The target is pyridoxamine 5'-phosphate oxidase N-terminal domain-containing protein.

Target sequence: MEKLTDDAKQLLRRPVHGWATTVRPDGSLHSTVVWVDVDGDDVVFNTAVGRAKEKHLRANPQVSVSVLDPEDAFHLVSVSGVARLELEGADRVIDGLANKYLGVDTYPYRQPGEQRITVRVTPDKVIFSPGG

Starting minibinder sequence: SPSNASPAETRALVRQIEQGMERLLFLIFLDPKATPAEVQAKIHRERERIDAMVEANGPKNPALREAKEDFDDQFFDH

A model of the two together, with the target as the first chain:
Amino acid sequence: MEKLTDDAKQLLRRPVHGWATTVRPDGSLHSTVVWVDVDGDDVVFNTAVGRAKEKHLRANPQVSVSVLDPEDAFHLVSVSGVARLELEGADRVIDGLANKYLGVDTYPYRQPGEQRITVRVTPDKVIFSPGG
Amino acid sequence: SPSNASPAETRALVRQIEQGMERLLFLIFLDPKATPAEVQAKIHRERERIDAMVEANGPKNPALREAKEDFDDQFFDH
Repeated sequence: MEKLTDDAKQLLRRPVHGWATTVRPDGSLHSTVVWVDVDGDDVVFNTAVGRAKEKHLRANPQVSVSVLDPEDAFHLVSVSGVARLELEGADRVIDGLANKYLGVDTYPYRQPGEQRITVRVTPDKVIFSPGG
Repeated sequence: SPSNASPAETRALVRQIEQGMERLLFLIFLDPKATPAEVQAKIHRERERIDAMVEANGPKNPALREAKEDFDDQFFDH
């Protein structure tokens, strides 16, 4: 288990977009854009029940999450580990992410009948480049 | 019924959707001036353009529907 350094956490706390990669049933990779944050030593993002990445993670919890600083392509953090899917508190998590990224109190793009779910990753491996 | 795009027209329309996705990915990850709110607005505007394109060219066209579904999965999952 590798831990995020304070510098890696600082990048993850910025409202920069992340890239989450999950494993399809056939073993191929699926990559999508996500909002990310840090909670203690964990990387978190949020999705909805029924999305492709949520189904993938239920079948195979291996996940990679990467963040790149748009001002410096060599300033980046990438984590991989075993995801935990958390229903409890997920609405609070997506609202917090909407506040971080959009500056609003509640996530404005919920669809009718949508159930949010948090993906929590305690890193097994961390790649951090401080840029230059 | 809506006019169905030919196979060649379908490939061109799918490529236009893919090019829009590529531009959004560049904006999201490589444009330091783009704010998250501007990114979100551009994603929604591109979705509207794709919806109109699919409707005009055969909403039952499997390749166009698949390309729209890929766009939605890529960008409307946060």

All structures and outcomes here are computed predictions, not measurements.

## Design 1: Asp77Gly

Asp77, in the binder's C-terminal tail, hydrogen-bonds to target Thr47 and forms salt bridges with Arg51 and Lys53. The Asp77Gly variant is predicted to bind much more tightly than the starting design and becomes the parent. The salt bridges go, but the glycine backbone hydrogen-bonds to target Thr47 and Lys53. Shedding the side chain probably lets the main chain settle closer.

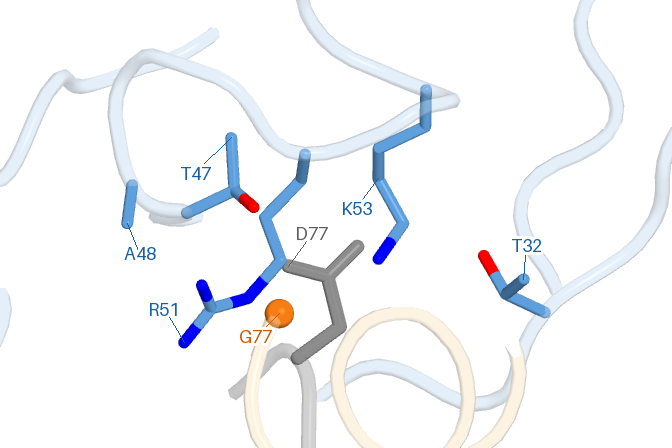
Asp77Gly near target Thr47, Arg51 and Lys53, with the old residue gray, the new orange and the target blue. Throughout, dashed lines are the polar contacts of just the one model drawn; the discussion ignores those that don't recur across predictions.

## Design 2: Arg47Tyr

Arg47, on binder helix 2, hydrogen-bonds to the target's Tyr109 backbone and rests against Gln111, close to the like charge of Arg51. Arg47Tyr is predicted to weaken binding greatly. Tyrosine bonds to target Gln111 but gives up the Tyr109 backbone, apparently a poor trade despite the relief from repulsion.

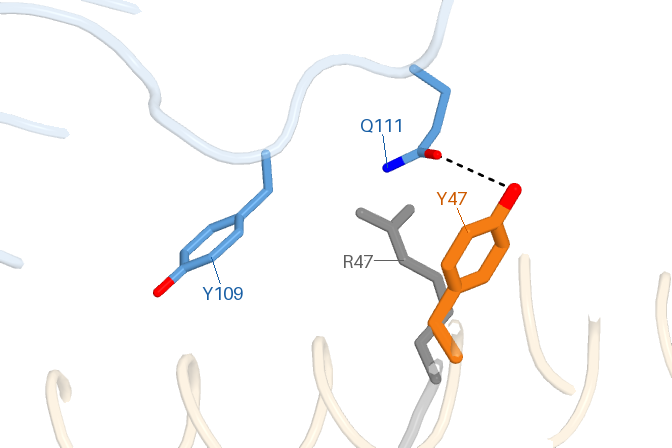
Arg47Tyr beside target Tyr109 and Gln111.

## Design 3: Arg47Phe

The same arginine, with its hold on target Tyr109 and Gln111, now becomes phenylalanine. Affinity is estimated to be lower than the parent's. The ring only grazes Gln111, so both aromatics seem to lack arginine's reach to the Tyr109 backbone. The contacts do not explain why tyrosine fares worse.

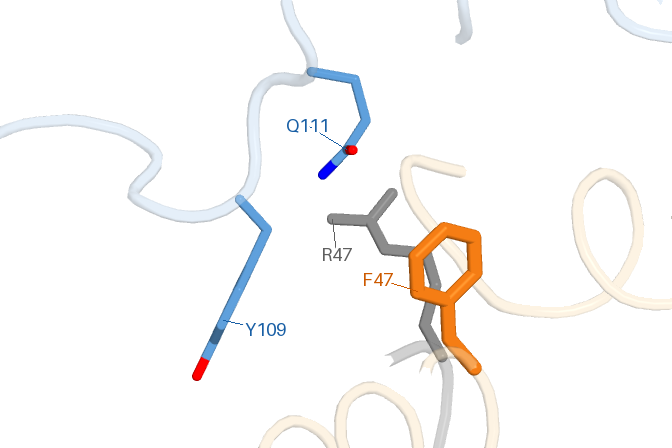
Arg47Phe beside target Tyr109 and Gln111.

## Design 4: Gly77Val and His78Tyr

Binder Gly77 bonds to target Thr47 and Lys53, while His78 pairs its backbone with target Trp35 and Asn46 and hydrogen-bonds to Tyr107. Predicted affinity for the double variant drops sharply. Tyrosine still lies against Trp35 and Tyr107, but those hydrogen bonds vanish, and the valine backbone engages target Arg116. Either replacement could have unseated the tail.

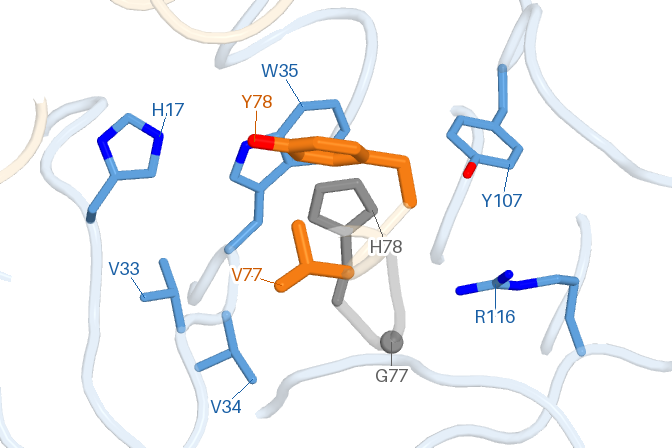
Gly77Val and His78Tyr near target Trp35, Tyr107 and Arg116, with the old binder overlaid on the new pose.

## Design 5: Gln40Trp and Gln74His

Gln40, on binder helix 2, touches target Trp35, Leu102 and Tyr109; Gln74, on helix 3, meets target Thr32 and the Val33 backbone. Together, the replacements yield a much looser predicted binder. Tryptophan gains target His17 but leaves Tyr109, histidine reaches target Trp19, and binder Arg47 loses its contacts. Helix 2 may shift, though neither replacement can be blamed alone.

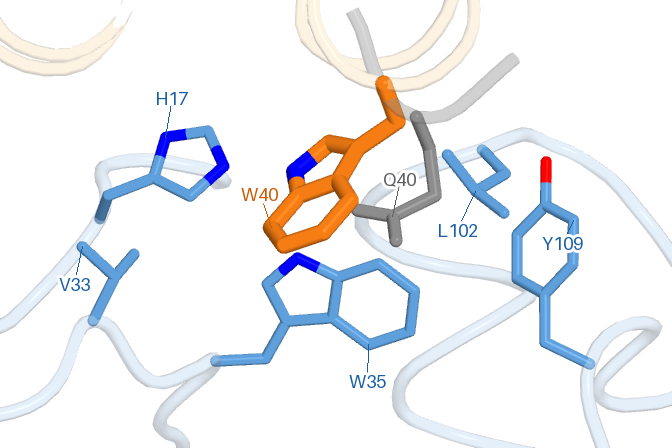
Gln40Trp among target His17, Trp35, Leu102 and Tyr109.

## Design 6: Phe76Tyr

Phe76, ending binder helix 3, leans on target Tyr109 while its backbone bonds to Arg51 and Arg116. With Phe76Tyr included, the binder is expected to track the parent closely, and phenylalanine stays. Tyrosine exchanges target Tyr109 and Arg116 for packing and a hydrogen bond with Gln111. That and new backbone bonds nearby may offset the losses, which include binder Arg47's bond to target Tyr109.

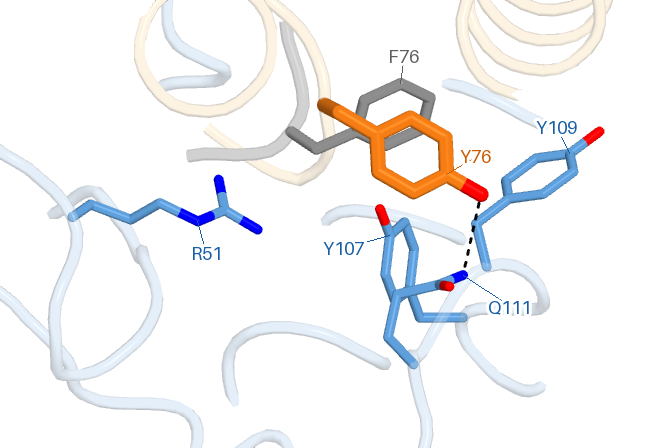
Phe76Tyr near target Arg51, Tyr109 and Gln111.

## Design 7: Asp73Trp

Asp73, on binder helix 3, hydrogen-bonds to target His30, nestles against Arg51 and Ala52, and holds Lys53 through hydrogen bonds and a salt bridge. The Asp73Trp variant is predicted to bind far less tightly than the parent. No reliable bound arrangement emerges, so its contacts are unknown. A bulky, neutral ring presumably cannot replace a small carboxylate in this basic niche.

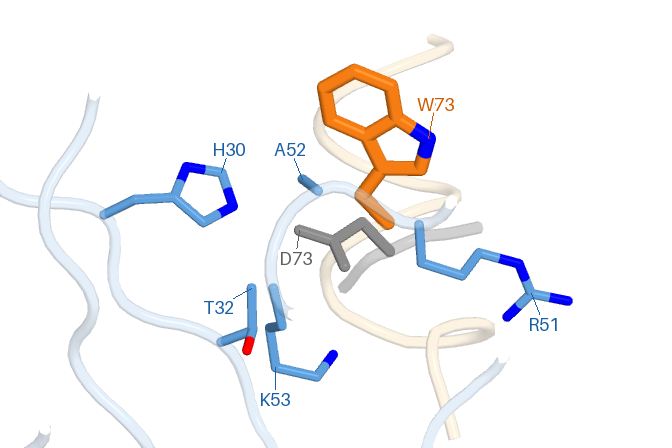
Asp73Trp near target His30, Arg51, Ala52 and Lys53.

## Design 8: Gly77Lys

Lysine replaces the binder glycine whose backbone bonds to target Thr47 and Lys53. This weakens modelled binding. Lysine merely rests against target Arg51, and those bonds disappear. Acidic, branched and basic residues all trail glycine here, suggesting that having a side chain matters more than its charge.

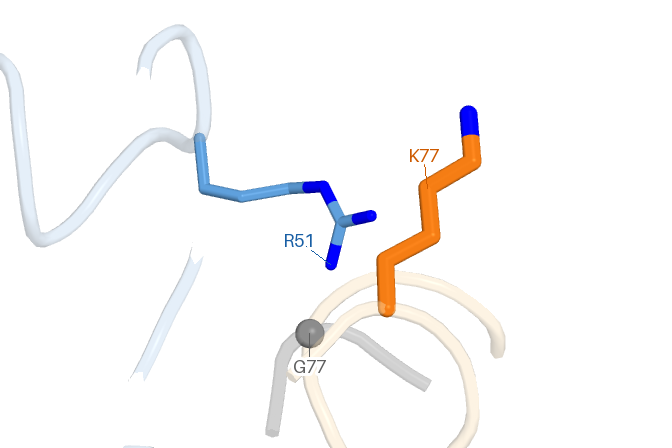
Gly77Lys beside target Arg51, with the old binder overlaid on the new pose.

## Design 9: Phe26Lys and His44Gln

Phe26, on binder helix 1, has no consistent target contact, and His44, on helix 2, touches target Tyr109. The double variant's affinity is estimated to exceed the parent's, and both replacements are carried forward. Lysine stays off the target, glutamine keeps the Tyr109 contact, and binder Arg47 gains a hydrogen bond to target Gln111. That bond may contribute, but the replacements' effects cannot be separated.

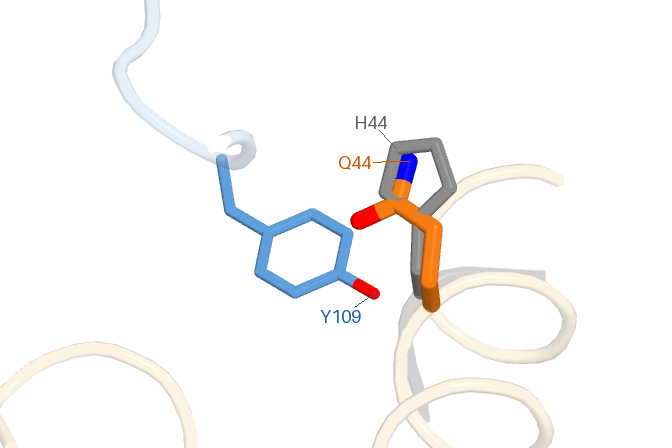
His44Gln beside target Tyr109.

## Design 10: Asp31Gly

Asp31 sits in the loop after binder helix 1, without a lasting target contact. Predicted affinity for Asp31Gly falls steeply. Glycine makes no contact either, yet binder Leu25 parts from target Trp19. A more flexible loop might misplace helix 1, though the contacts say little about so large a loss.

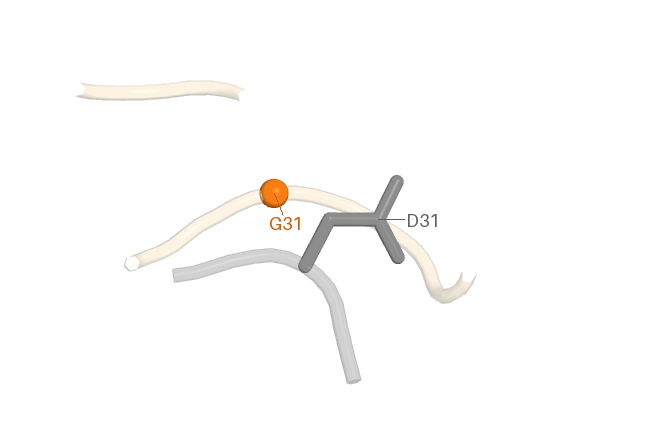
Asp31Gly, with no target residue close enough to draw.

## Design 11: Phe76Leu

Leucine replaces the binder ring that lies against target Tyr109. This yields a looser binder in the prediction. The backbone bond to target Arg51 survives, but Tyr109 and Arg116 are released, and binder Gly77 loses target Thr47. The flat ring probably helps position the tail in a way that hydrophobicity alone cannot.

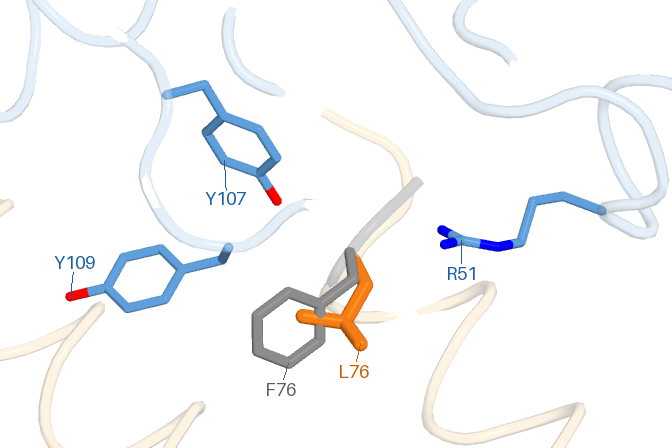
Phe76Leu near target Arg51, Tyr107 and Tyr109.

## Design 12: Ile43Ala

Ile43, on binder helix 2, makes no persistent contact with the target. With Ile43Ala included, the binder is expected to outbind the parent, and it takes over that role. Alanine also stays off the target. Binder Pro36 gains target His17, while several contacts lapse, including binder Arg47's hydrogen bond to target Gln111. The helices may repack, but the contacts do not clearly explain the gain.

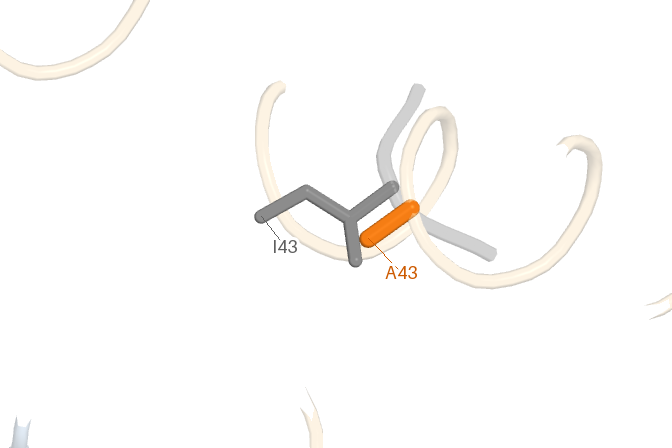
Ile43Ala, with no target residue close enough to draw.

## Design 13: Phe76Trp

Binder Phe76, still touching target Tyr109 and bonded to Arg51 and Arg116, receives a larger ring. The Phe76Trp variant is predicted to bind much less tightly than the parent. Tryptophan keeps Tyr109 but loses Arg116, and binder His78 loses target Ile94 and its backbone pairing with Trp35. The extra bulk likely displaces the tail.

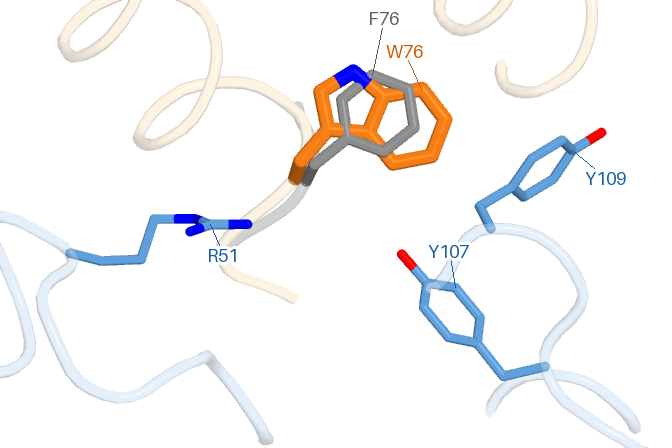
Phe76Trp near target Arg51, Tyr107 and Tyr109.

## Design 14: Gln74Arg and His78Arg

Binder Gln74 touches target Thr32, and His78 lies among target Trp35, Ile94 and Tyr107. The paired arginines greatly weaken computed binding. Binder Arg74 bonds to the target backbone at Ser31 and Val33, while Arg78 stays against Trp35 but loses its backbone pairing, along with Ile94 and Tyr107. Losing histidine's fit or adding positive charge near a basic patch could each be responsible.

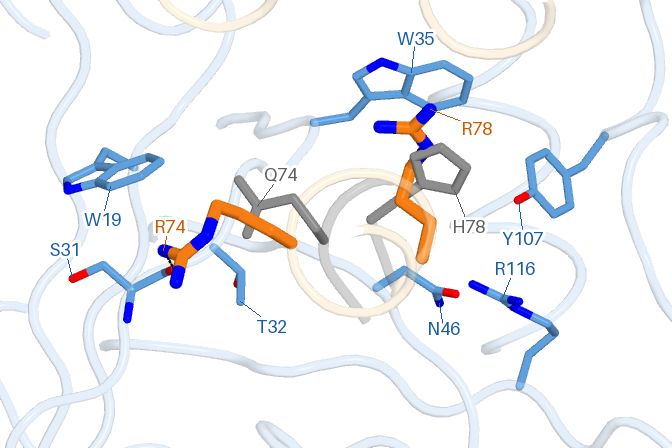
Gln74Arg and His78Arg near target Ser31, Thr32, Trp35, Tyr107 and Arg116.

## Design 15: Phe76Ile

Isoleucine replaces binder Phe76 and its ring contact with target Tyr109. This variant's affinity is estimated to be far below the parent's. The residue keeps only its backbone bond to target Arg51, and binder Arg47 also lets go of Tyr109. Branching next to the backbone may strain the helix end, compounding the loss of the ring.

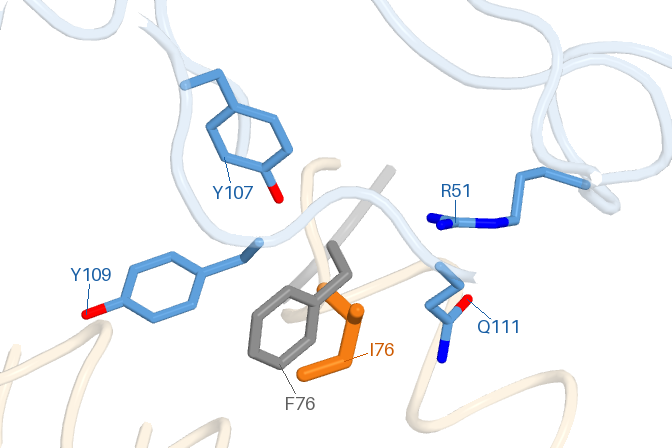
Phe76Ile near target Arg51, Tyr107, Tyr109 and Gln111.

## Design 16: Pro36Asp and Phe76Val

Pro36, early in binder helix 2, touches target His17 and Tyr101; Phe76 engages target Tyr109, Arg51 and Arg116. Predicted affinity for the double variant goes down sharply. Aspartate meets target Leu102 instead, and valine only brushes Arg51 and Tyr107. Both a charge against a hydrophobic surface and the missing ring are plausible costs, in unknown proportion.

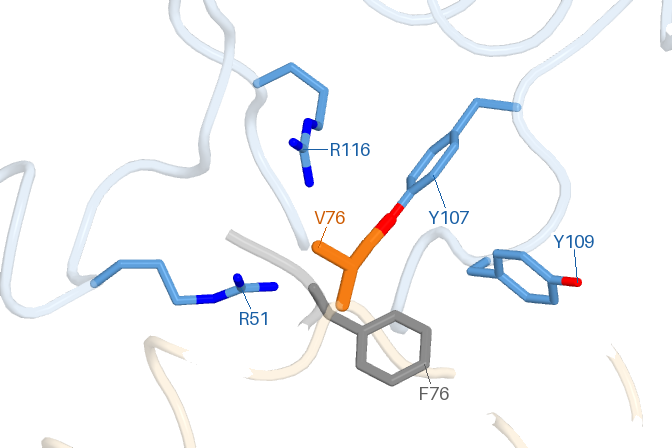
Phe76Val near target Arg51, Tyr107, Tyr109 and Arg116.

## What the target wants

The best design is design 12, which carries Phe26Lys, Ile43Ala, His44Gln and Asp77Gly. Its interface is confidently modelled, and it is predicted to bind far more tightly than the start.

Final sequence: SPSNASPAETRALVRQIEQGMERLLKLIFLDPKATPAEVQAKAQRERERIDAMVEANGPKNPALREAKEDFDDQFFGH

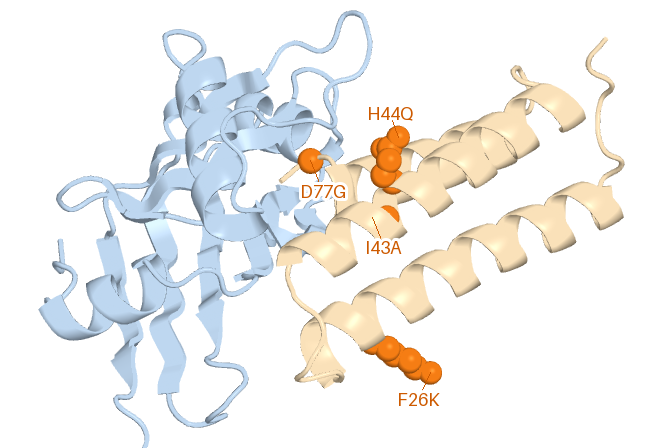
The final complex, with the target pale blue, the binder pale orange and side chains that differ from the start as orange spheres.

The predictions favor a closely fitted binder C-terminus. That means a small acidic residue at 73 for target His30 and Lys53, phenylalanine or tyrosine at 76, and glycine at 77 to bring the backbone to target Thr47 and Lys53. Histidine at 78 appears to suit target Trp35, Ile94 and Tyr107, although it is never replaced alone.

On binder helix 2, they favor arginine at 47 reaching the target's Tyr109 backbone and alanine over isoleucine at 43. The best design also keeps glutamines at 40 and 44 against target Tyr109, while its nonpolar Leu25, Ile28, Phe29, Pro36 and Ala37 cover target His17, Trp19, Val33, Tyr101 and Leu102.

Within the binder, the predictions disfavor aromatics at 47, tryptophan at 73, aliphatic or oversized residues at 76, side chains at 77, and glycine at loop position 31.